Engineer: The site on our target, the IIA component of a glucose-subfamily PTS system from Atopobiaceae, mixes greasy side chains with histidines and acidic groups. How does a minibinder cover the nonpolar surface without stranding polar groups that were content in water?

The target is: MGFISNLLERSKAPERPAALDVEPGENIVLAPVSGRVEGVETLPDPVFAGEVMGRTLAIWPSEGRLFSPVSGTVVSAMPHAVGIAGDDGVEVLIHVGIDTVEMAGDGFTLFAGKGDHVRAGEPLMCFDREKIQAAGHHDVIMTIVTNSDEYPEAAVVATDTVTAGSAGIKTK

The starting binder is: KYSGVSKKKMKKAIIAMLEEIERQPPWLAKRVEANKKKARALEDKKEIEKFVDDIIRAGYQLGVGNEELAKRELGL

Predicted complex (target, then binder):
Amino acid sequence: MGFISNLLERSKAPERPAALDVEPGENIVLAPVSGRVEGVETLPDPVFAGEVMGRTLAIWPSEGRLFSPVSGTVVSAMPHAVGIAGDDGVEVLIHVGIDTVEMAGDGFTLFAGKGDHVRAGEPLMCFDREKIQAAGHHDVIMTIVTNSDEYPEAAVVATDTVTAGSAGIKTK
Amino acid sequence: KYSGVSKKKMKKAIIAMLEEIERQPPWLAKRVEANKKKARALEDKKEIEKFVDDIIRAGYQLGVGNEELAKRELGL
């Protein structure tokens, strides 16, 4: 990558990815990113490892495209985190990285905002994995069922390596 | 870190911080209520101290400034 090419790439916003062609199963929260699933107990942050915010799917991403795990209404949209009230009542928070609030949006491009209705598989954001790592942060993605007390049987069904849009958490 | 702080003060701080988290992204009300229930039920001082730290960190990850609230409620 030459000098001029580097300048052009740095100034260019990521293009919005195409939506995934998925039909989510009944009571399924999709994996929002492609990557490697690991148990939450291995996360290097006690809040996420302890599931303080609810039942959590943790994926170490293989690429920086993030898609909605449910159909629903965006109720919160921060640069590094999106909250969605699912059409079926499930409430999901997708949090990108650990301590990435410190980046103040640097390396994140949102495609959806508060009040938008999104379909499962619709792109929500792009995130720059290299910028996250260069800032000294882990880029692991937490997908959290924040109303887990209403879904006491919610369980992570994703294992090993997953592709965005595959089944992540079965809520019932 | 919380030497000399009573369990009661720590639980009060946790509840206050949870209420601030709920206000900032108000859709989290059900998660906040579950954590308030946990705070009221905990009896081990070390677990309560950890929960103070956990809720400070949860607020931090969500962009909620809980640390000054915690200092005020804990008398630190």

Analyst: We can follow that through a series of steps, each compared with the template, meaning the best design so far. All the structures and binding outcomes here are computed, and none is measured.

Engineer: Start with Ile55Met, in the binder's third helix. The isoleucine only grazes the target's Val52.

Analyst: Computed binding goes down, so the template stays. Methionine makes the same marginal contact, and the binder's Asn35 loses its hydrogen bond to the target's Val52 backbone. The longer side chain appears to add nothing useful.

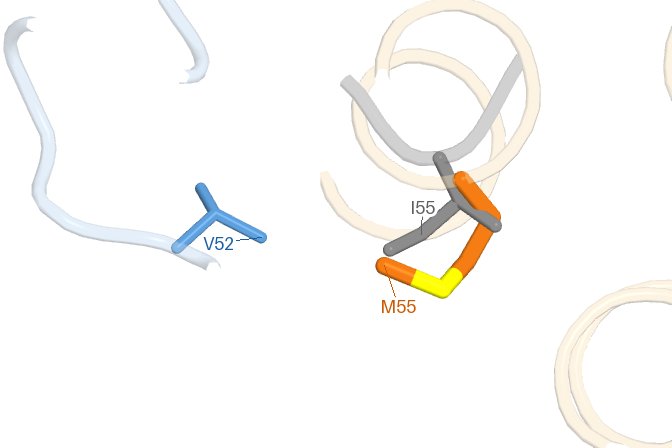
Ile55Met beside the target's Val52, with the old side chain in gray, the new one in orange and target residues in blue. These views use one predicted model apiece and draw its polar contacts as dashes; some don't hold up in repeat predictions, and the text doesn't count them.

Engineer: What about Asp54Glu with Ile55Glu? Asp54 rests against the target's Val52, next to that grazing isoleucine.

Analyst: The pair is predicted to be deleterious and is dropped. Glu54 still meets Val52, Glu55 has no lasting target contact, and the Asn35 hydrogen bond disappears again. Extra negative charge may suit this acidic site poorly, but the two effects can't be separated.

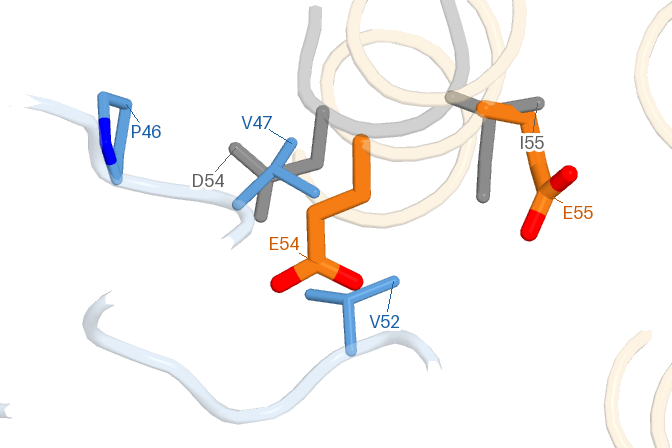
Asp54Glu and Ile55Glu with the target's Pro46, Val47 and Val52.

Engineer: Take Trp27Phe with Arg31Trp. Trp27, in a binder loop, covers the target's Val75, Ser76, Gly83, Val92, Leu93 and Thr146. Arg31, in the second helix, hydrogen-bonds to the Val52 backbone and touches Met53, Gly54 and Thr146.

Analyst: Predicted affinity rises, and this becomes the template. Phe27 keeps Val75, Ser76, Gly83 and Leu93, while Trp31 keeps the backbone hydrogen bond and Met53. The binder's Ala58 now reaches Met53 too. Better nonpolar burial around that methionine is plausible, though neither substitution can take the credit alone. The Asn35 bond vanishes here as well, so losing it need not mean a predicted loss.

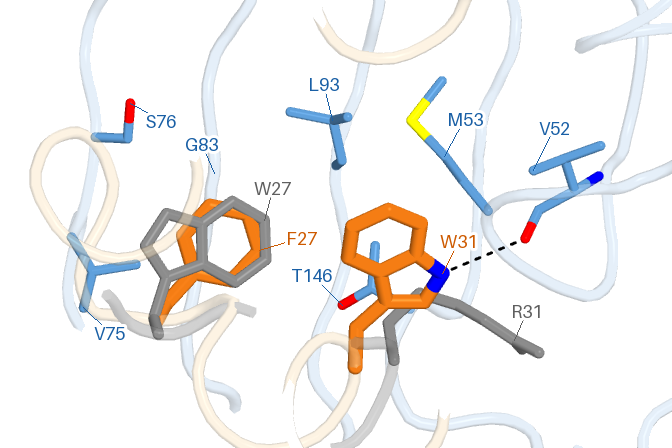
Trp27Phe and Arg31Trp with the target's Val52, Met53, Val75, Ser76, Gly83, Leu93 and Thr146.

Engineer: And Tyr60Phe? In the third helix, this tyrosine lies against the target's Asp99, Val101 and Glu102, and hydrogen-bonds to Glu102.

Analyst: It is predicted to be neutral, so Tyr60 stays. Phenylalanine keeps the packing without the hydrogen bond. Water may serve the glutamate about as well as the hydroxyl does.

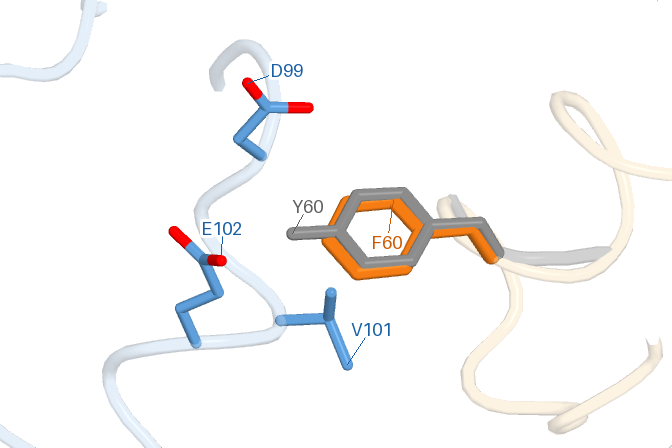
Tyr60Phe with the target's Asp99, Val101 and Glu102.

Engineer: Suppose Tyr60Phe comes with Glu47Ala. The binder's Glu47, also in the third helix, has no persistent contact with the target.

Analyst: Computed binding is essentially unchanged, and neither is adopted. Ala47 stays out of contact and Phe60 packs as before, which suggests that the charge at binder position 47 matters little.

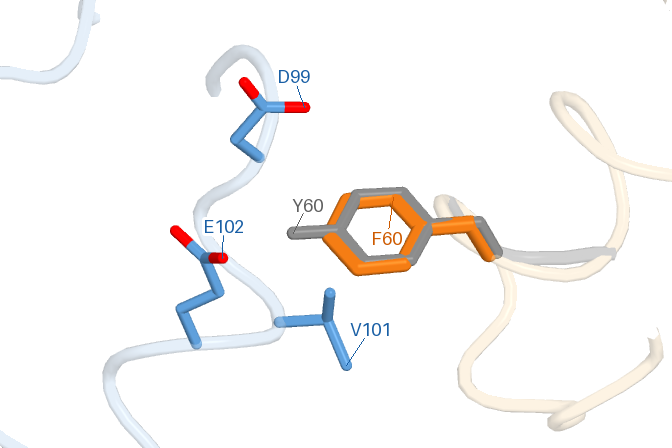
Tyr60Phe, from the variant also carrying Glu47Ala, with the target's Asp99, Val101 and Glu102.

Engineer: How does Trp31Gln fare? The tryptophan touches the target's Met53 and hydrogen-bonds to the Val52 backbone.

Analyst: That brings a large predicted loss, so Trp31 stays. Glutamine preserves those interactions, and the Asn35 bond even returns, but the binder's Ala58 parts from Met53. I infer that the broad indole supplies burial and fit that a small amide cannot, even with the same partners.

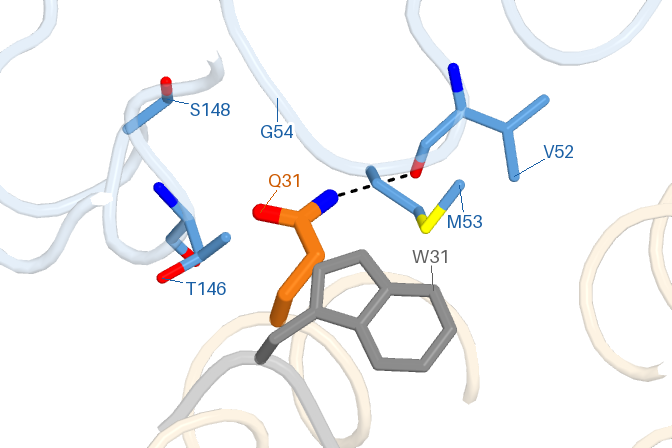
Trp31Gln with the target's Val52, Met53, Gly54, Thr146 and Ser148.

Engineer: Consider Gln61Ala, in the third helix. Gln61 sits against the target's Phe48 and hydrogen-bonds to Asp99's side chain and backbone. Its own backbone bonds to the target's His80 and His95.

Analyst: Predicted affinity falls sharply, and the template is kept. Alanine retains Phe48 and the histidine bonds but loses the bonds to Asp99. The amide probably matters because it can both donate and accept hydrogen bonds there.

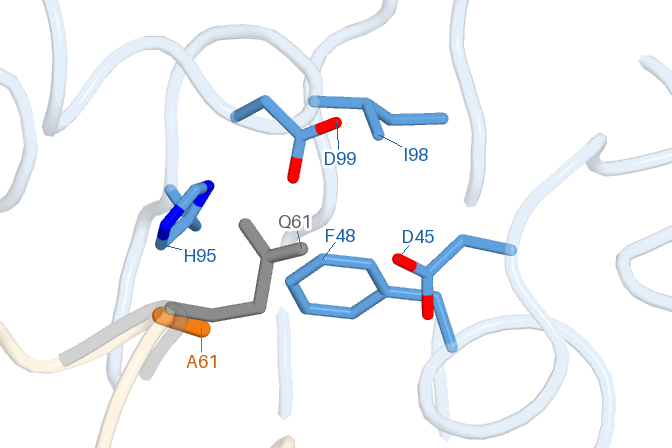
Gln61Ala with the target's Asp45, Phe48, His95, Ile98 and Asp99.

Engineer: What if those same glutamine contacts are tested with Gln61Val?

Analyst: Computed binding goes down, though less steeply, and Gln61 remains. Valine touches Phe48 and His95 but has no hydrogen bonds to Asp99 or the histidines, and the binder's Ala58 loses Met53. Its nonpolar bulk may compensate in part, but the contacts don't clearly explain why it fares better than alanine.

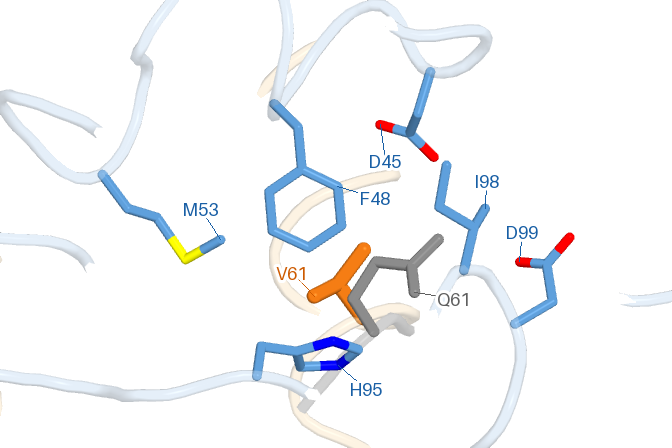
Gln61Val with the target's Asp45, Phe48, Met53, His95, Ile98 and Asp99.

Engineer: Now Arg57Tyr, a turn away on that helix. The arginine forms salt bridges with the target's Asp45 and Asp99 and leans on Val47.

Analyst: This is predicted to destabilize the complex and isn't carried forward. Tyrosine keeps Val47 but gives up the salt bridges, so the positive charge between the aspartates seems to be what is missed.

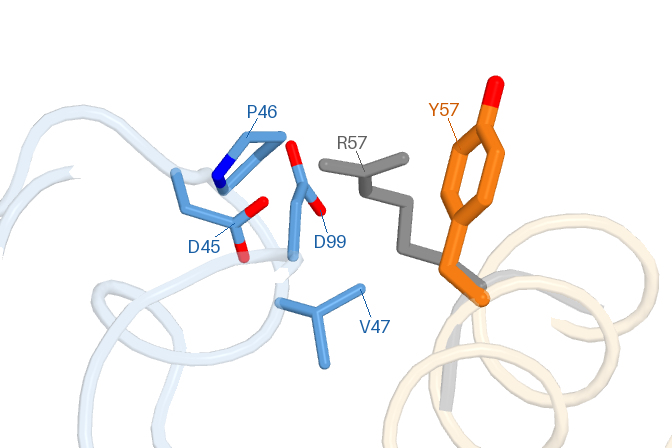
Arg57Tyr with the target's Asp45, Pro46, Val47 and Asp99.

Engineer: What does Gln61Arg do, replacing the amide that bonds to the target's Asp99 beside Phe48?

Analyst: It is predicted to be strongly deleterious, leaving the template as it is. Arg61 forms salt bridges with Asp45 and Asp99 and keeps Phe48 and the histidine bonds. However, the hydrogen bond to Asp99's backbone goes, and the binder's Tyr60 loses its contact with Asp99. Arg57 already serves those aspartates, so another arginine may crowd the spot while failing to replace the amide's geometry.

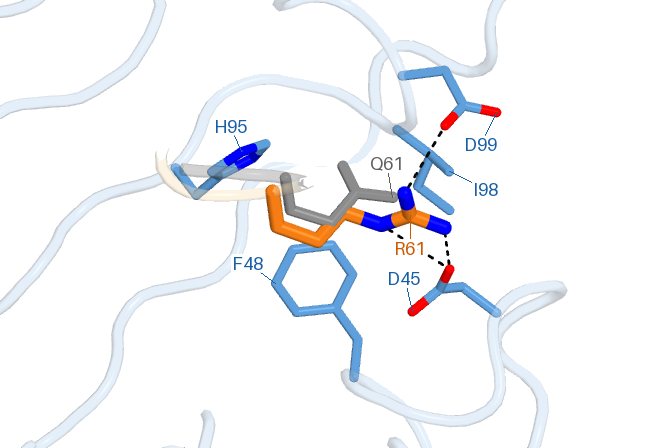
Gln61Arg with the target's Asp45, Phe48, His95, Ile98 and Asp99.

Engineer: And Tyr60Asn, removing the ring that lies along the target's Asp99, Val101 and Glu102?

Analyst: Predicted affinity holds about level, and the template keeps its tyrosine. Asparagine merely brushes Val101. Together with the phenylalanine result, this suggests that the ring contributes little despite its visible contacts.

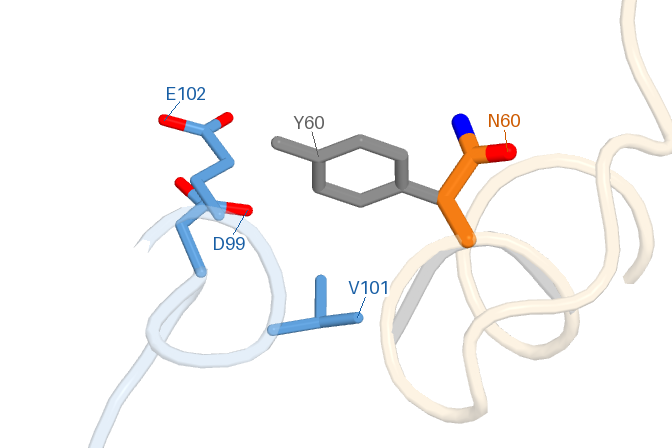
Tyr60Asn with the target's Asp99, Val101 and Glu102.

Engineer: Turn to Lys30Met, in the second helix. The lysine forms salt bridges with the target's Glu91 and Glu150 and lies against Asn147 and Glu150.

Analyst: The result is a predicted loss, so Lys30 is retained. Methionine only touches Glu150. It has a similar shape but no charge, which points to the ion pairs as the likely contribution.

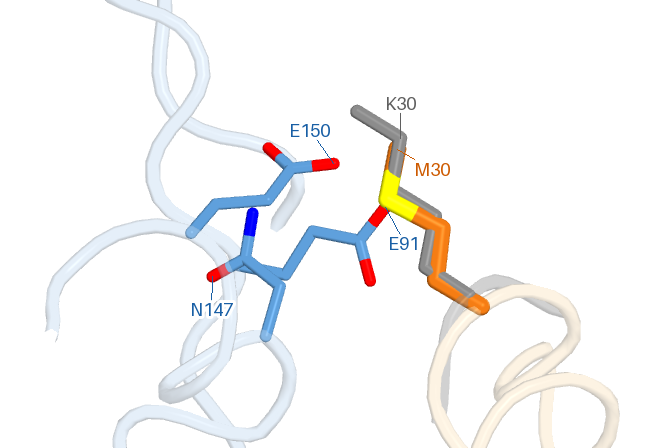
Lys30Met with the target's Glu91, Asn147 and Glu150.

Engineer: What happens with Trp31Ile plus Gln61Tyr? Trp31 engages the target's Val52 and Met53, while Gln61 engages Phe48, His80, His95 and Asp99.

Analyst: Computed binding goes down steeply, and the pair is discarded. No reliable bound arrangement emerges, so I can't describe new contacts. Each position is sensitive when changed alone, but this step doesn't show how the blame divides.

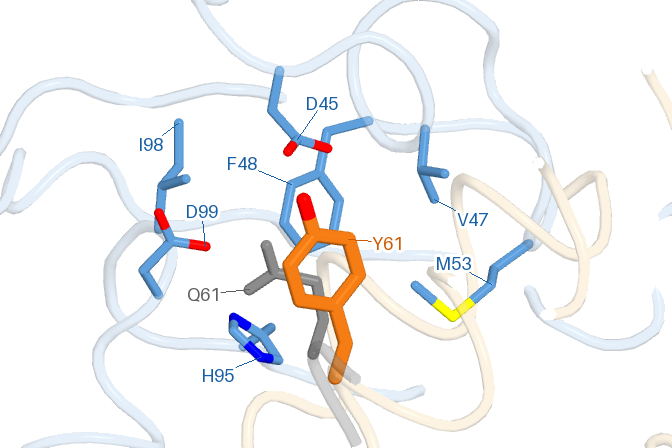
Gln61Tyr, from the variant overlaid on the template's pose, with the target's Asp45, Val47, Phe48, Met53, His95, Ile98 and Asp99.

Engineer: How about Lys30Leu, at the lysine that pairs with the target's Glu91 and Glu150?

Analyst: Predicted affinity falls, and the lysine stays. Leucine makes only glancing contact with Glu91, Asn147 and Glu150. As with methionine, an uncharged side chain seems a poor partner for this acidic patch.

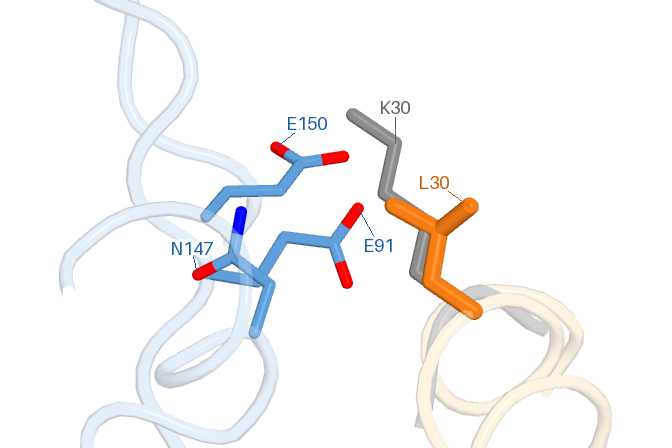
Lys30Leu with the target's Glu91, Asn147 and Glu150.

Engineer: Take Lys36Ile with Arg57Lys. Lys36, in the second helix, has no regular target partner, while Arg57 spans the target's Asp45 and Asp99 and touches Val47.

Analyst: Together they are predicted to destabilize the complex, so neither is kept. Ile36 remains out of contact. Lys57 holds Asp45 and Val47 but loses Asp99. Arginine's wider guanidinium may span the aspartates better, although an effect of Lys36Ile can't be excluded.

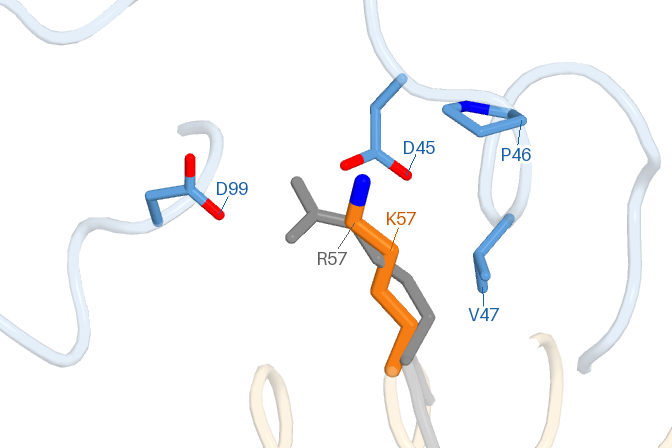
Arg57Lys with the target's Asp45, Pro46, Val47 and Asp99.

Engineer: And Trp31Met with Arg57Tyr? That replaces the indole at the target's Val52 and Met53 and the arginine at Asp45, Val47 and Asp99.

Analyst: There is a large predicted loss, and the template stands. The binder's placement is too uncertain to read contacts from. Arg57Tyr alone gives a smaller predicted loss, so removing the tryptophan probably adds to the damage.

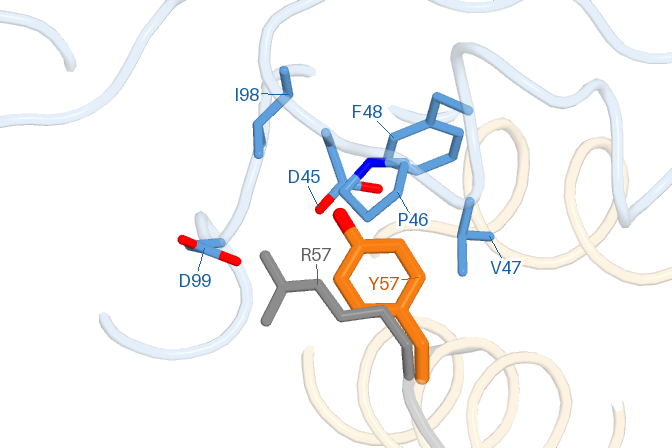
Arg57Tyr, from the variant overlaid on the template's pose, with the target's Asp45, Pro46, Val47, Phe48, Ile98 and Asp99.

Engineer: What about Pro25Leu? This proline, in the loop leading to Phe27, just skims the target's Ser76.

Analyst: It is predicted to be beneficial and joins the template. Leucine also just skims Ser76, so the contacts don't explain it. Releasing proline's backbone constraint might let the loop settle better, but that is conjecture.

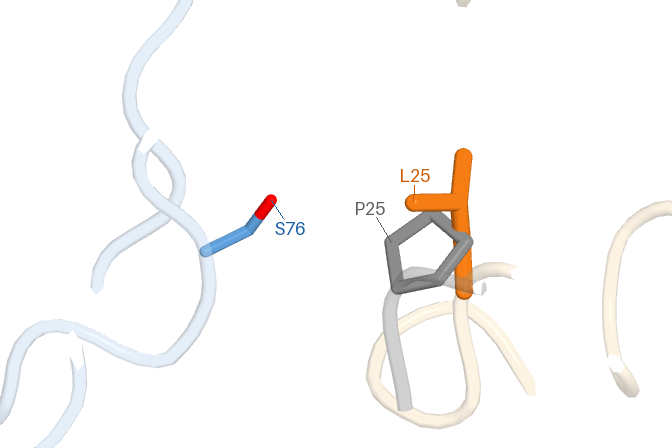
Pro25Leu beside the target's Ser76.

Engineer: Which design comes out best overall?

Analyst: The one carrying Pro25Leu, Trp27Phe and Arg31Trp. Its computed binding is far better than the starting binder's, and its interface is modelled with confidence.

Its sequence is: KYSGVSKKKMKKAIIAMLEEIERQLPFLAKWVEANKKKARALEDKKEIEKFVDDIIRAGYQLGVGNEELAKRELGL

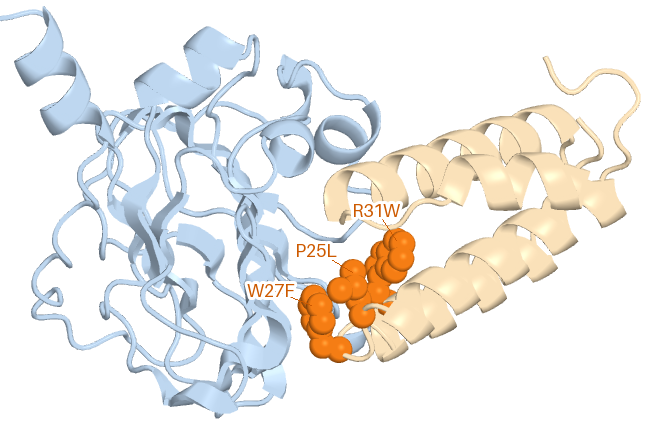
The whole final complex, with the target in pale blue, the binder in pale orange and the side chains that differ from the start as orange spheres.

Engineer: So what does this target want from a binder?

Analyst: The predictions favor nonpolar cover combined with precisely placed polar groups. Binder position 31 favors tryptophan at the target's Val52 and Met53. Position 61 favors glutamine, fitted beside Phe48 and the histidines and bonded to Asp99. Arg57 supplies positive charge to the target's Asp45 and Asp99, and Lys30 does so to Glu91 and Glu150. Phe27 suits the target's Val75 and Leu93 patch, though it is never tested alone, and leucine is preferred to proline at binder position 25. Position 60 tolerates phenylalanine or asparagine.

The predictions argue against removing the charge at binder positions 30 or 57, trading the indole at 31 for a smaller group, or replacing the amide at 61, even to gain salt bridges. They also disfavor methionine at 55 and paired glutamates at 54 and 55.